The starting design is a nanobody modelled against a bacterial DUF4262 domain-containing protein. Every structure and effect described here is computed, not measured.

Target: METNERIVSRKIREDLRRYGWTVLSTVYHNVAFIHTLGLHWSYQHPDFEVLGLPEALGTALLNELAQRVKNGQRVRSGDLLEDVAEDVALWVTANPLDPEGTPLLNGRLRIIWPDNDGRYPWDADCEPCSRTQLLFPDSTMPNREELEAQALSQFALPT

Starting nanobody: EVQLVESGGGLVQAGGSLRLFCAASGFTVSRYNMAWLRQAPGKRREWVALILRSGFTSYADSVKDRFTISRDNAKNTVSLQMNSLKPEDTAIYFCARLRGFFIDLWGQGTQVTVSS

Predicted starting complex, target first:
């Protein structure tokens, strides 16, 4: 009889061999936490993570983003992804950020998603379901201005 | 008007197959993330299958390898192929459109009943 640990280990090995990444999910402080594994090994790109989405949706989202990375797209902290869902933009942030806003290769890029009215966790009126991305009341998360500044500094690199 | 209409539900014996269809009008299905959900009597609606506008799919663990969501952009439909049906798959099945990551449009639902 196979254990859950053996099933998960086989999935990881098979996915890494076949695709170059896998998607894993867990619960952290009663919030779904979904992330890729393997993008930095396979494609020299940070792995992705997302919080608060239903497992099915978060898994599909991260598989799509990983496929874009496999196809040559580079995603950076401060990016705004506008072509994943109709009329919705997704912010990307590294955690932790370096002084130049460049994500660490073995760190993760967090996908920040808005509520039904286009409000993000840093907005005062953001719906509670989207605000679950904050995990704790005093969580640190870059706001729109900080993310926009990171994006501008990336265009000023690489002297 | 913008709407979703499900069809293809019915009574089927355990181990059988059934294909559900969701016809969309007033919008183009390929521009949205689309989903199937289900609700058994006395239970919460649960996610069954999801197709992103990119074509990536995801499934609940309970239906993985048995159900397949697909999209026909020429017919503007989403379908759910359900194989190896079990009595616990008995539910009203709903097609849904997502705006962003939230459902903003539901169909009326179609009943699927799996007899033992």
């Amino acid at each position: 009889m196979e254990t859950n640990e053996r099933i998960v280990s086989r999935k990881i090995r098979e996915d890494l061999r076949r695709y170059g990444w896998t998607v894993l999910s867990t619960v952290y402080h009663n919030v779904a936490f979904i992330h890729t594994l393997g993008l930095h090994w396979s494609y020299q790109h940070p792995d992705f993570e997302v919080l608060g989405l239903p497992e099915a949706l978060g898994t599909a989202l991260l598989n799509e983003l990983a496929q874009r990375v496999k196809n040559g797209q580079r995603v950076r902290s401060g990016d705004l992804l506008e072509d994943v869902a109709e009329d919705v933009a997704l912010w990307v942030t590294a955690n932790p950020l370096d002084p130049e806003g460049t994500p660490l290769l073995n760190g993760r890029l967090r996908i920040i998603w808005p509520d039904n009215d286009g409000r993000y966790p840093w907005d005062a009126d953001c719906e509670p379901c989207s605000r679950t991305q904050l995990l704790f009341p005093d969580s640190t998360m870059p706001n729109r201005e900080e993310l926009e500044a990171q994006a501008l500094s990336q265009f000023a690199l690489p002297t | 008007e913008v709407q979703l209409v499900e069809s293809g539900g019915g009574l089927v014996q355990a181990g059988g197959s059934l294909r559900l269809f969701c016809a969309a009008s007033g919008f183009t299905v390929s521009r949205y993330n689309m989903a199937w959900l289900r609700q058994a009597p006395g239970k919460r609606r649960e996610w069954v299958a999801l197709i992103l506008r990119s074509g990536f799919t995801s499934y609940a663990d309970s239906v993985k390898d048995r159900f397949t969501i697909s999209r026909d952009n020429a017919k503007n439909t989403v379908s759910l192929q359900m194989n190896s049906l079990k009595p616990e798959d008995t539910a009203i099945y709903f097609c849904a459109r997502l705006r962003g990551f939230f459902i903003d449009l539901w169909g009326q639902g179609t009943q699927v009943t799996v007899s033992s």

Numbering runs sequentially along each chain, not by an antibody scheme. The binder's CDR2 lies along the target helix bearing A56, L57, A60 and E64. Binder R31, R53 and R99 form salt bridges with an acidic target loop at E86 and D87. In CDR3, F101 sits among target L53, L57, L61, L90 and W113, while F102 rests near target D115 and N116.

Each trial is compared with the parent sequence, the best design so far. Only predicted improvements carry forward.

## Trial 1: position 50

Problem: Is the L50→I variant predicted to bind more tightly than the parent sequence?

Solution: Yes, and I50 is kept. This CDR2 residue retains its contact with target L57 and adds A56. Branching nearer the backbone may fit this hydrophobic helix face better.

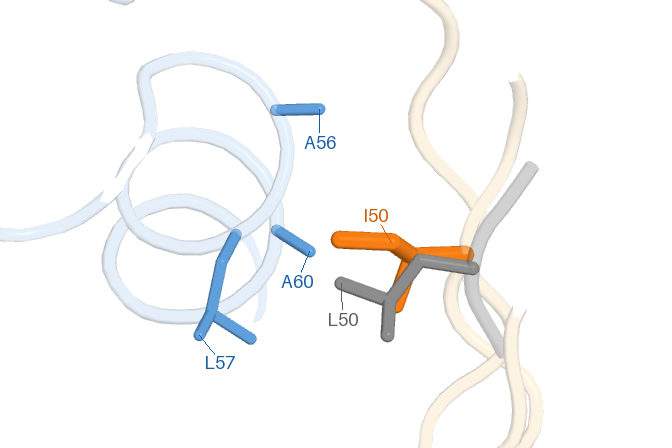
L50→I beside target A56, L57 and A60, with the old side chain gray, the new one orange and target residues blue. The close-ups each come from a single predicted structure, whose polar contacts are dashed; the description keeps to bonds found in a majority of the models.

## Trial 2: positions 52 and 58

Problem: Do L52→E and S58→D leave predicted affinity intact?

Solution: No, it drops sharply, and no reliable binding arrangement emerges. In CDR2, L52 packs against target A60 and E64, and S58 hydrogen-bonds to the target's A56 backbone. New carboxylates may suit this acidic helix poorly, though their effects are not separated here.

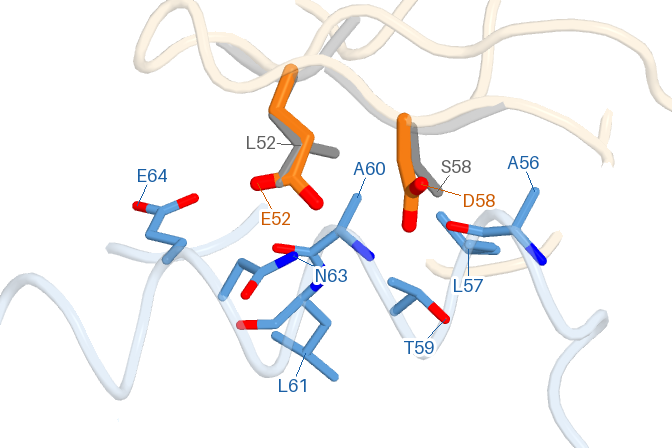
L52→E and S58→D, laid onto the parent's pose, near target A56, A60 and E64.

## Trial 3: positions 98 and 99

Problem: Are L98→G and R99→Y expected to make a better binder?

Solution: No, a far worse one, with uncertain placement. The changes remove both the leucine touching target L57 and the arginine paired with target D87. Either loss could unsettle CDR3.

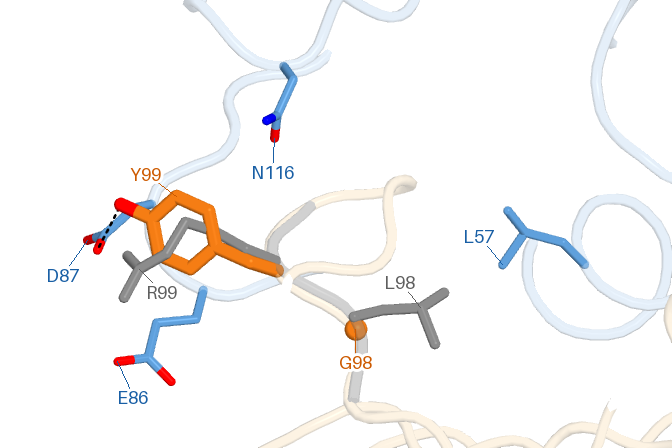
L98→G and R99→Y near target L57, E86 and D87.

## Trial 4: positions 53 and 56

Problem: Estimate whether R53→V with F56→R improves, impairs or maintains binding.

Solution: It likely impairs binding greatly. In CDR2, V53 loses the salt bridge to target E86 and finds no stable partner. R56 gains one with target E64 but gives up the ring's contact with Q67. The new charge pair apparently cannot offset the combined losses.

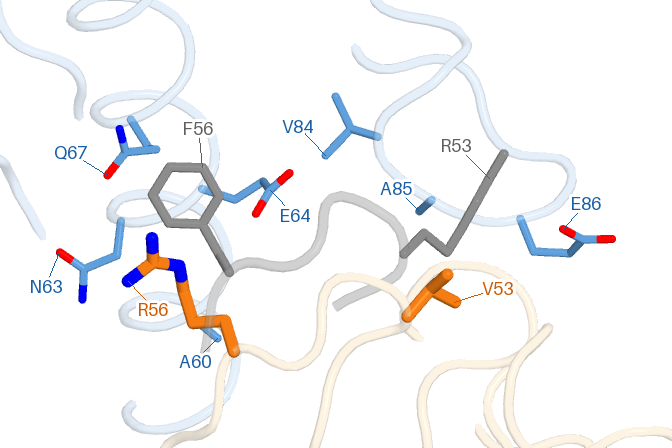
R53→V and F56→R near target E64, Q67 and E86.

## Trial 5: position 58

Problem: Briefly, what does S58→F do to predicted binding?

Solution: It impairs it severely, leaving no dependable pose. Serine sits against target A56 and A60. A phenyl ring cannot make its hydrogen bond and probably crowds the helix.

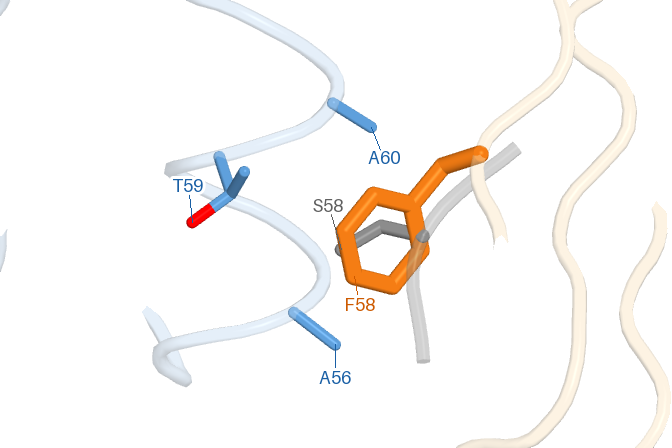
S58→F beside target A56, T59 and A60.

## Trial 6: positions 58 and 100

Problem: With S58→F and G100→D, is the binder predicted to hold the target more tightly?

Solution: No, much more weakly, again without a trustworthy pose. In CDR3, G100 makes a backbone-to-backbone hydrogen bond with target E86, so aspartate might meet repulsion. However, S58→F is very damaging alone, which obscures the effect of D100.

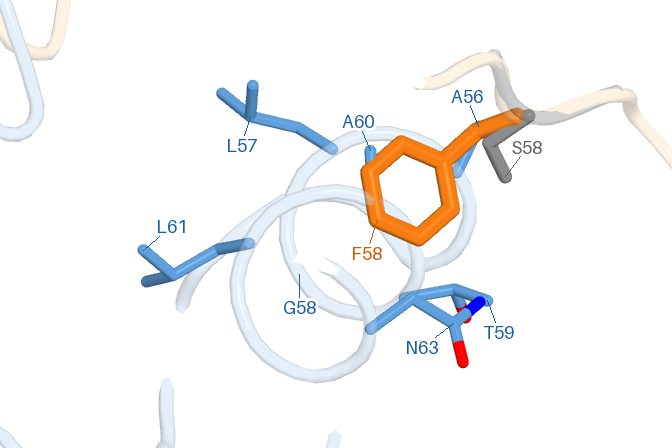
S58→F, laid onto the parent's pose, near target A56, T59 and A60.

## Trial 7: position 58

Problem: Does S58→D alone preserve predicted affinity?

Solution: No, it falls steeply. Aspartate touches target A56 and T59 but loses the A60 contact and the hydrogen bond to A56. Unlike serine, a carboxylate cannot donate to a backbone carbonyl, a plausible cause.

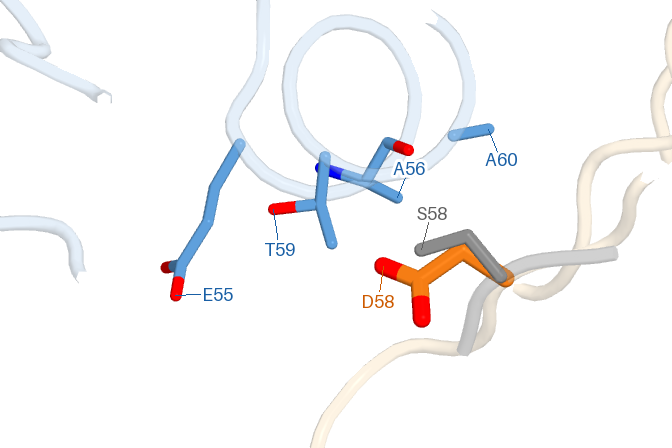
S58→D near target E55, A56, T59 and A60.

## Trial 8: position 98

Problem: Should L98→R make this a better binder in the model?

Solution: No, a much worse one that cannot be placed reliably. Leucine meets target L57, a nonpolar neighbour ill suited to a charge. Together with trial 3, this suggests a preference for hydrophobic packing here.

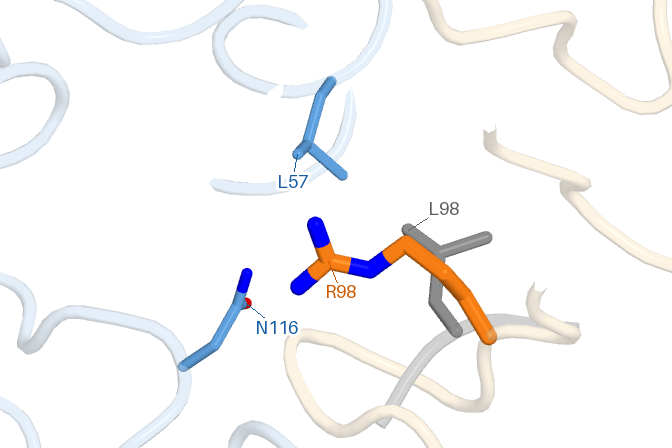
L98→R near target L57 and N116.

## Trial 9: positions 100 and 101

Problem: Estimate how G100→S with F101→Y affects binding.

Solution: It likely impairs it. S100 trades the backbone bond to target E86 for contact with V88 and a hydrogen bond to the P114 backbone. Y101 keeps the hydrophobic pocket contacts except target A85. Binder R99 leaves target D87 for the N116 backbone. A shifted loop or a hydroxyl in nonpolar surroundings could be responsible.

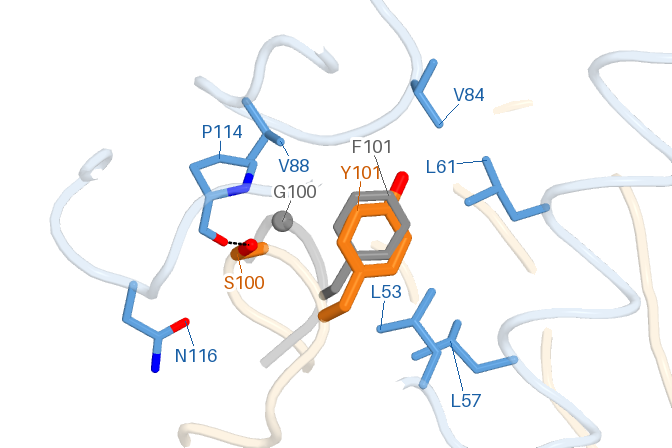
G100→S and F101→Y among target L53, L57, L61, V88 and P114.

## Trial 10: position 52

Problem: In short, what is the computed effect of L52→A on binding?

Solution: A large loss, with no convincing pose. Alanine is probably too short to replace leucine's packing on target A60 and E64. Neither replacement tried here offers comparable nonpolar bulk.

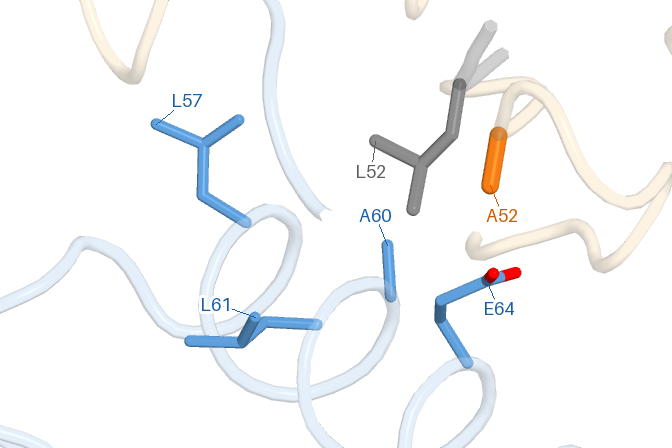
L52→A facing target A60, L61 and E64.

## Trial 11: position 101

Problem: Is the F101→P variant expected to bind more tightly?

Solution: No, binding is predicted to weaken. Proline keeps target L53 and W113 but loses L57, L61, A85 and L90. Binder L98 and R99 also lose their contacts with target L57 and D87. Proline probably underfills the pocket and reshapes CDR3.

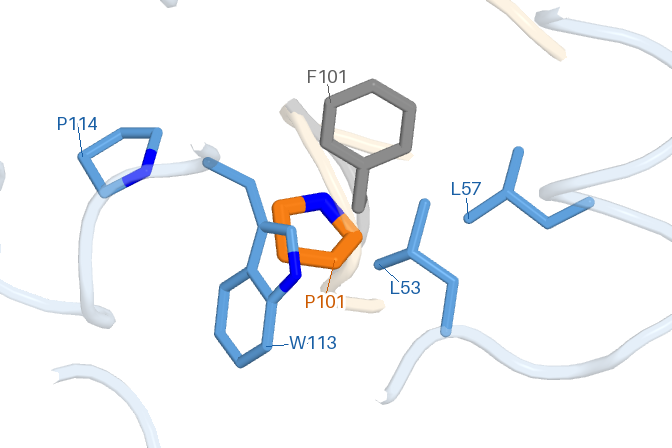
F101→P near target L53, L57 and W113, with the old binder laid onto the new pose.

## Trial 12: position 56

Problem: Does modelled affinity survive F56→H intact?

Solution: No, it drops. Histidine hydrogen-bonds to target E64 and still touches Q67, but loses N63, while binder F102 loses target C129. As with arginine, a polar link to E64 seems a poor substitute for phenylalanine's broad face.

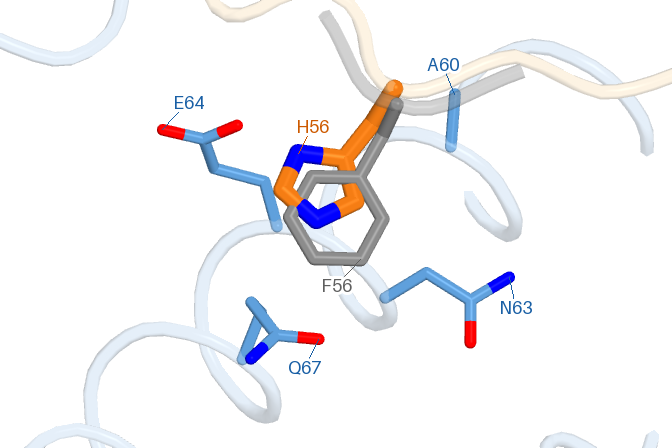
F56→H beside target N63, E64 and Q67.

## Trial 13: positions 58 and 102

Problem: Do S58→G and F102→H make a better predicted binder?

Solution: Yes, and both are kept. G58 gives up serine's hydrogen bond and only grazes the target helix. H102 loses target W113 and C129, stays against D115 and N116, and hydrogen-bonds to the P114 backbone. Binder framework residue D61 gains a backbone hydrogen bond to target E55. A closer approach to the helix or a better match to the polar loop may help, but neither change is tested alone.

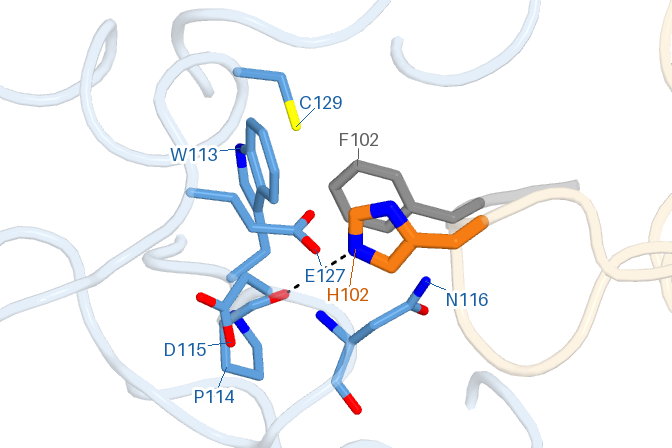
F102→H among target W113, P114, D115, N116 and C129.

## Trial 14: position 58

Problem: Estimate whether G58→A strengthens, weakens or maintains binding.

Solution: It likely weakens it greatly. The methyl group packs on target A56, T59 and A60, and binder D61 loses its bond to target E55. Space seems scarce, and the earlier serine may have compensated through its hydrogen bond. The contacts alone do not explain so large a drop.

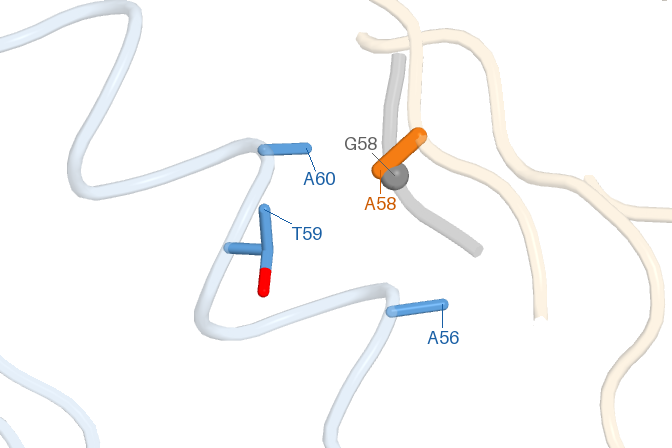
G58→A against target A56, T59 and A60.

## Trial 15: position 33

Problem: Briefly, how does N33→F affect predicted binding?

Solution: It improves it, and F33 is kept. In CDR1, asparagine only brushes target V84 and A85, whereas phenylalanine packs against both and reaches L57, probably filling a hydrophobic gap. Binder D61 again loses its bond to target E55, so that bond appears dispensable.

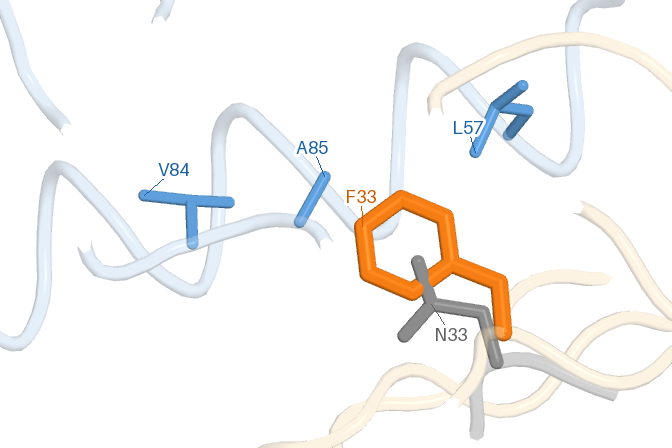
N33→F beside target L57, V84 and A85.

## What the target wants

The best design carries N33→F, L50→I, S58→G and F102→H. It has a confidently modelled interface and is predicted to bind far better than the start.

Final nanobody: EVQLVESGGGLVQAGGSLRLFCAASGFTVSRYFMAWLRQAPGKRREWVAIILRSGFTGYADSVKDRFTISRDNAKNTVSLQMNSLKPEDTAIYFCARLRGFHIDLWGQGTQVTVSS

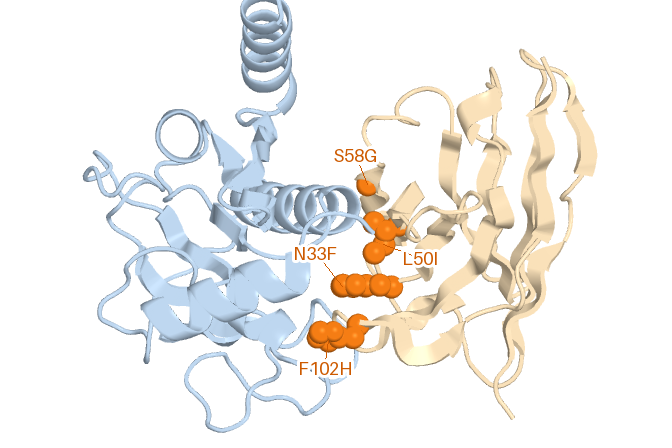
The final complex, with the target pale blue, the binder pale orange and side chains that differ from the start as orange spheres.

The predictions favor a hydrophobic core around target L57, formed by binder F33, I50 and F101, with F101 filling the pocket toward target L90 and W113. They also favor leucine at binder positions 52 and 98, and phenylalanine at 56 along the helix.

At the polar edge, the favored design keeps binder R53 and R99 opposite target E86 and D87, retains G100, and pairs G58 with a hydrogen-bonding H102. The evidence for these comes mostly from combined changes.

The predictions disfavor alanine, aspartate or phenylalanine at binder position 58, shrinking 52 or 101, placing a charge at 98, and trading the ring packing at 56 for a polar contact.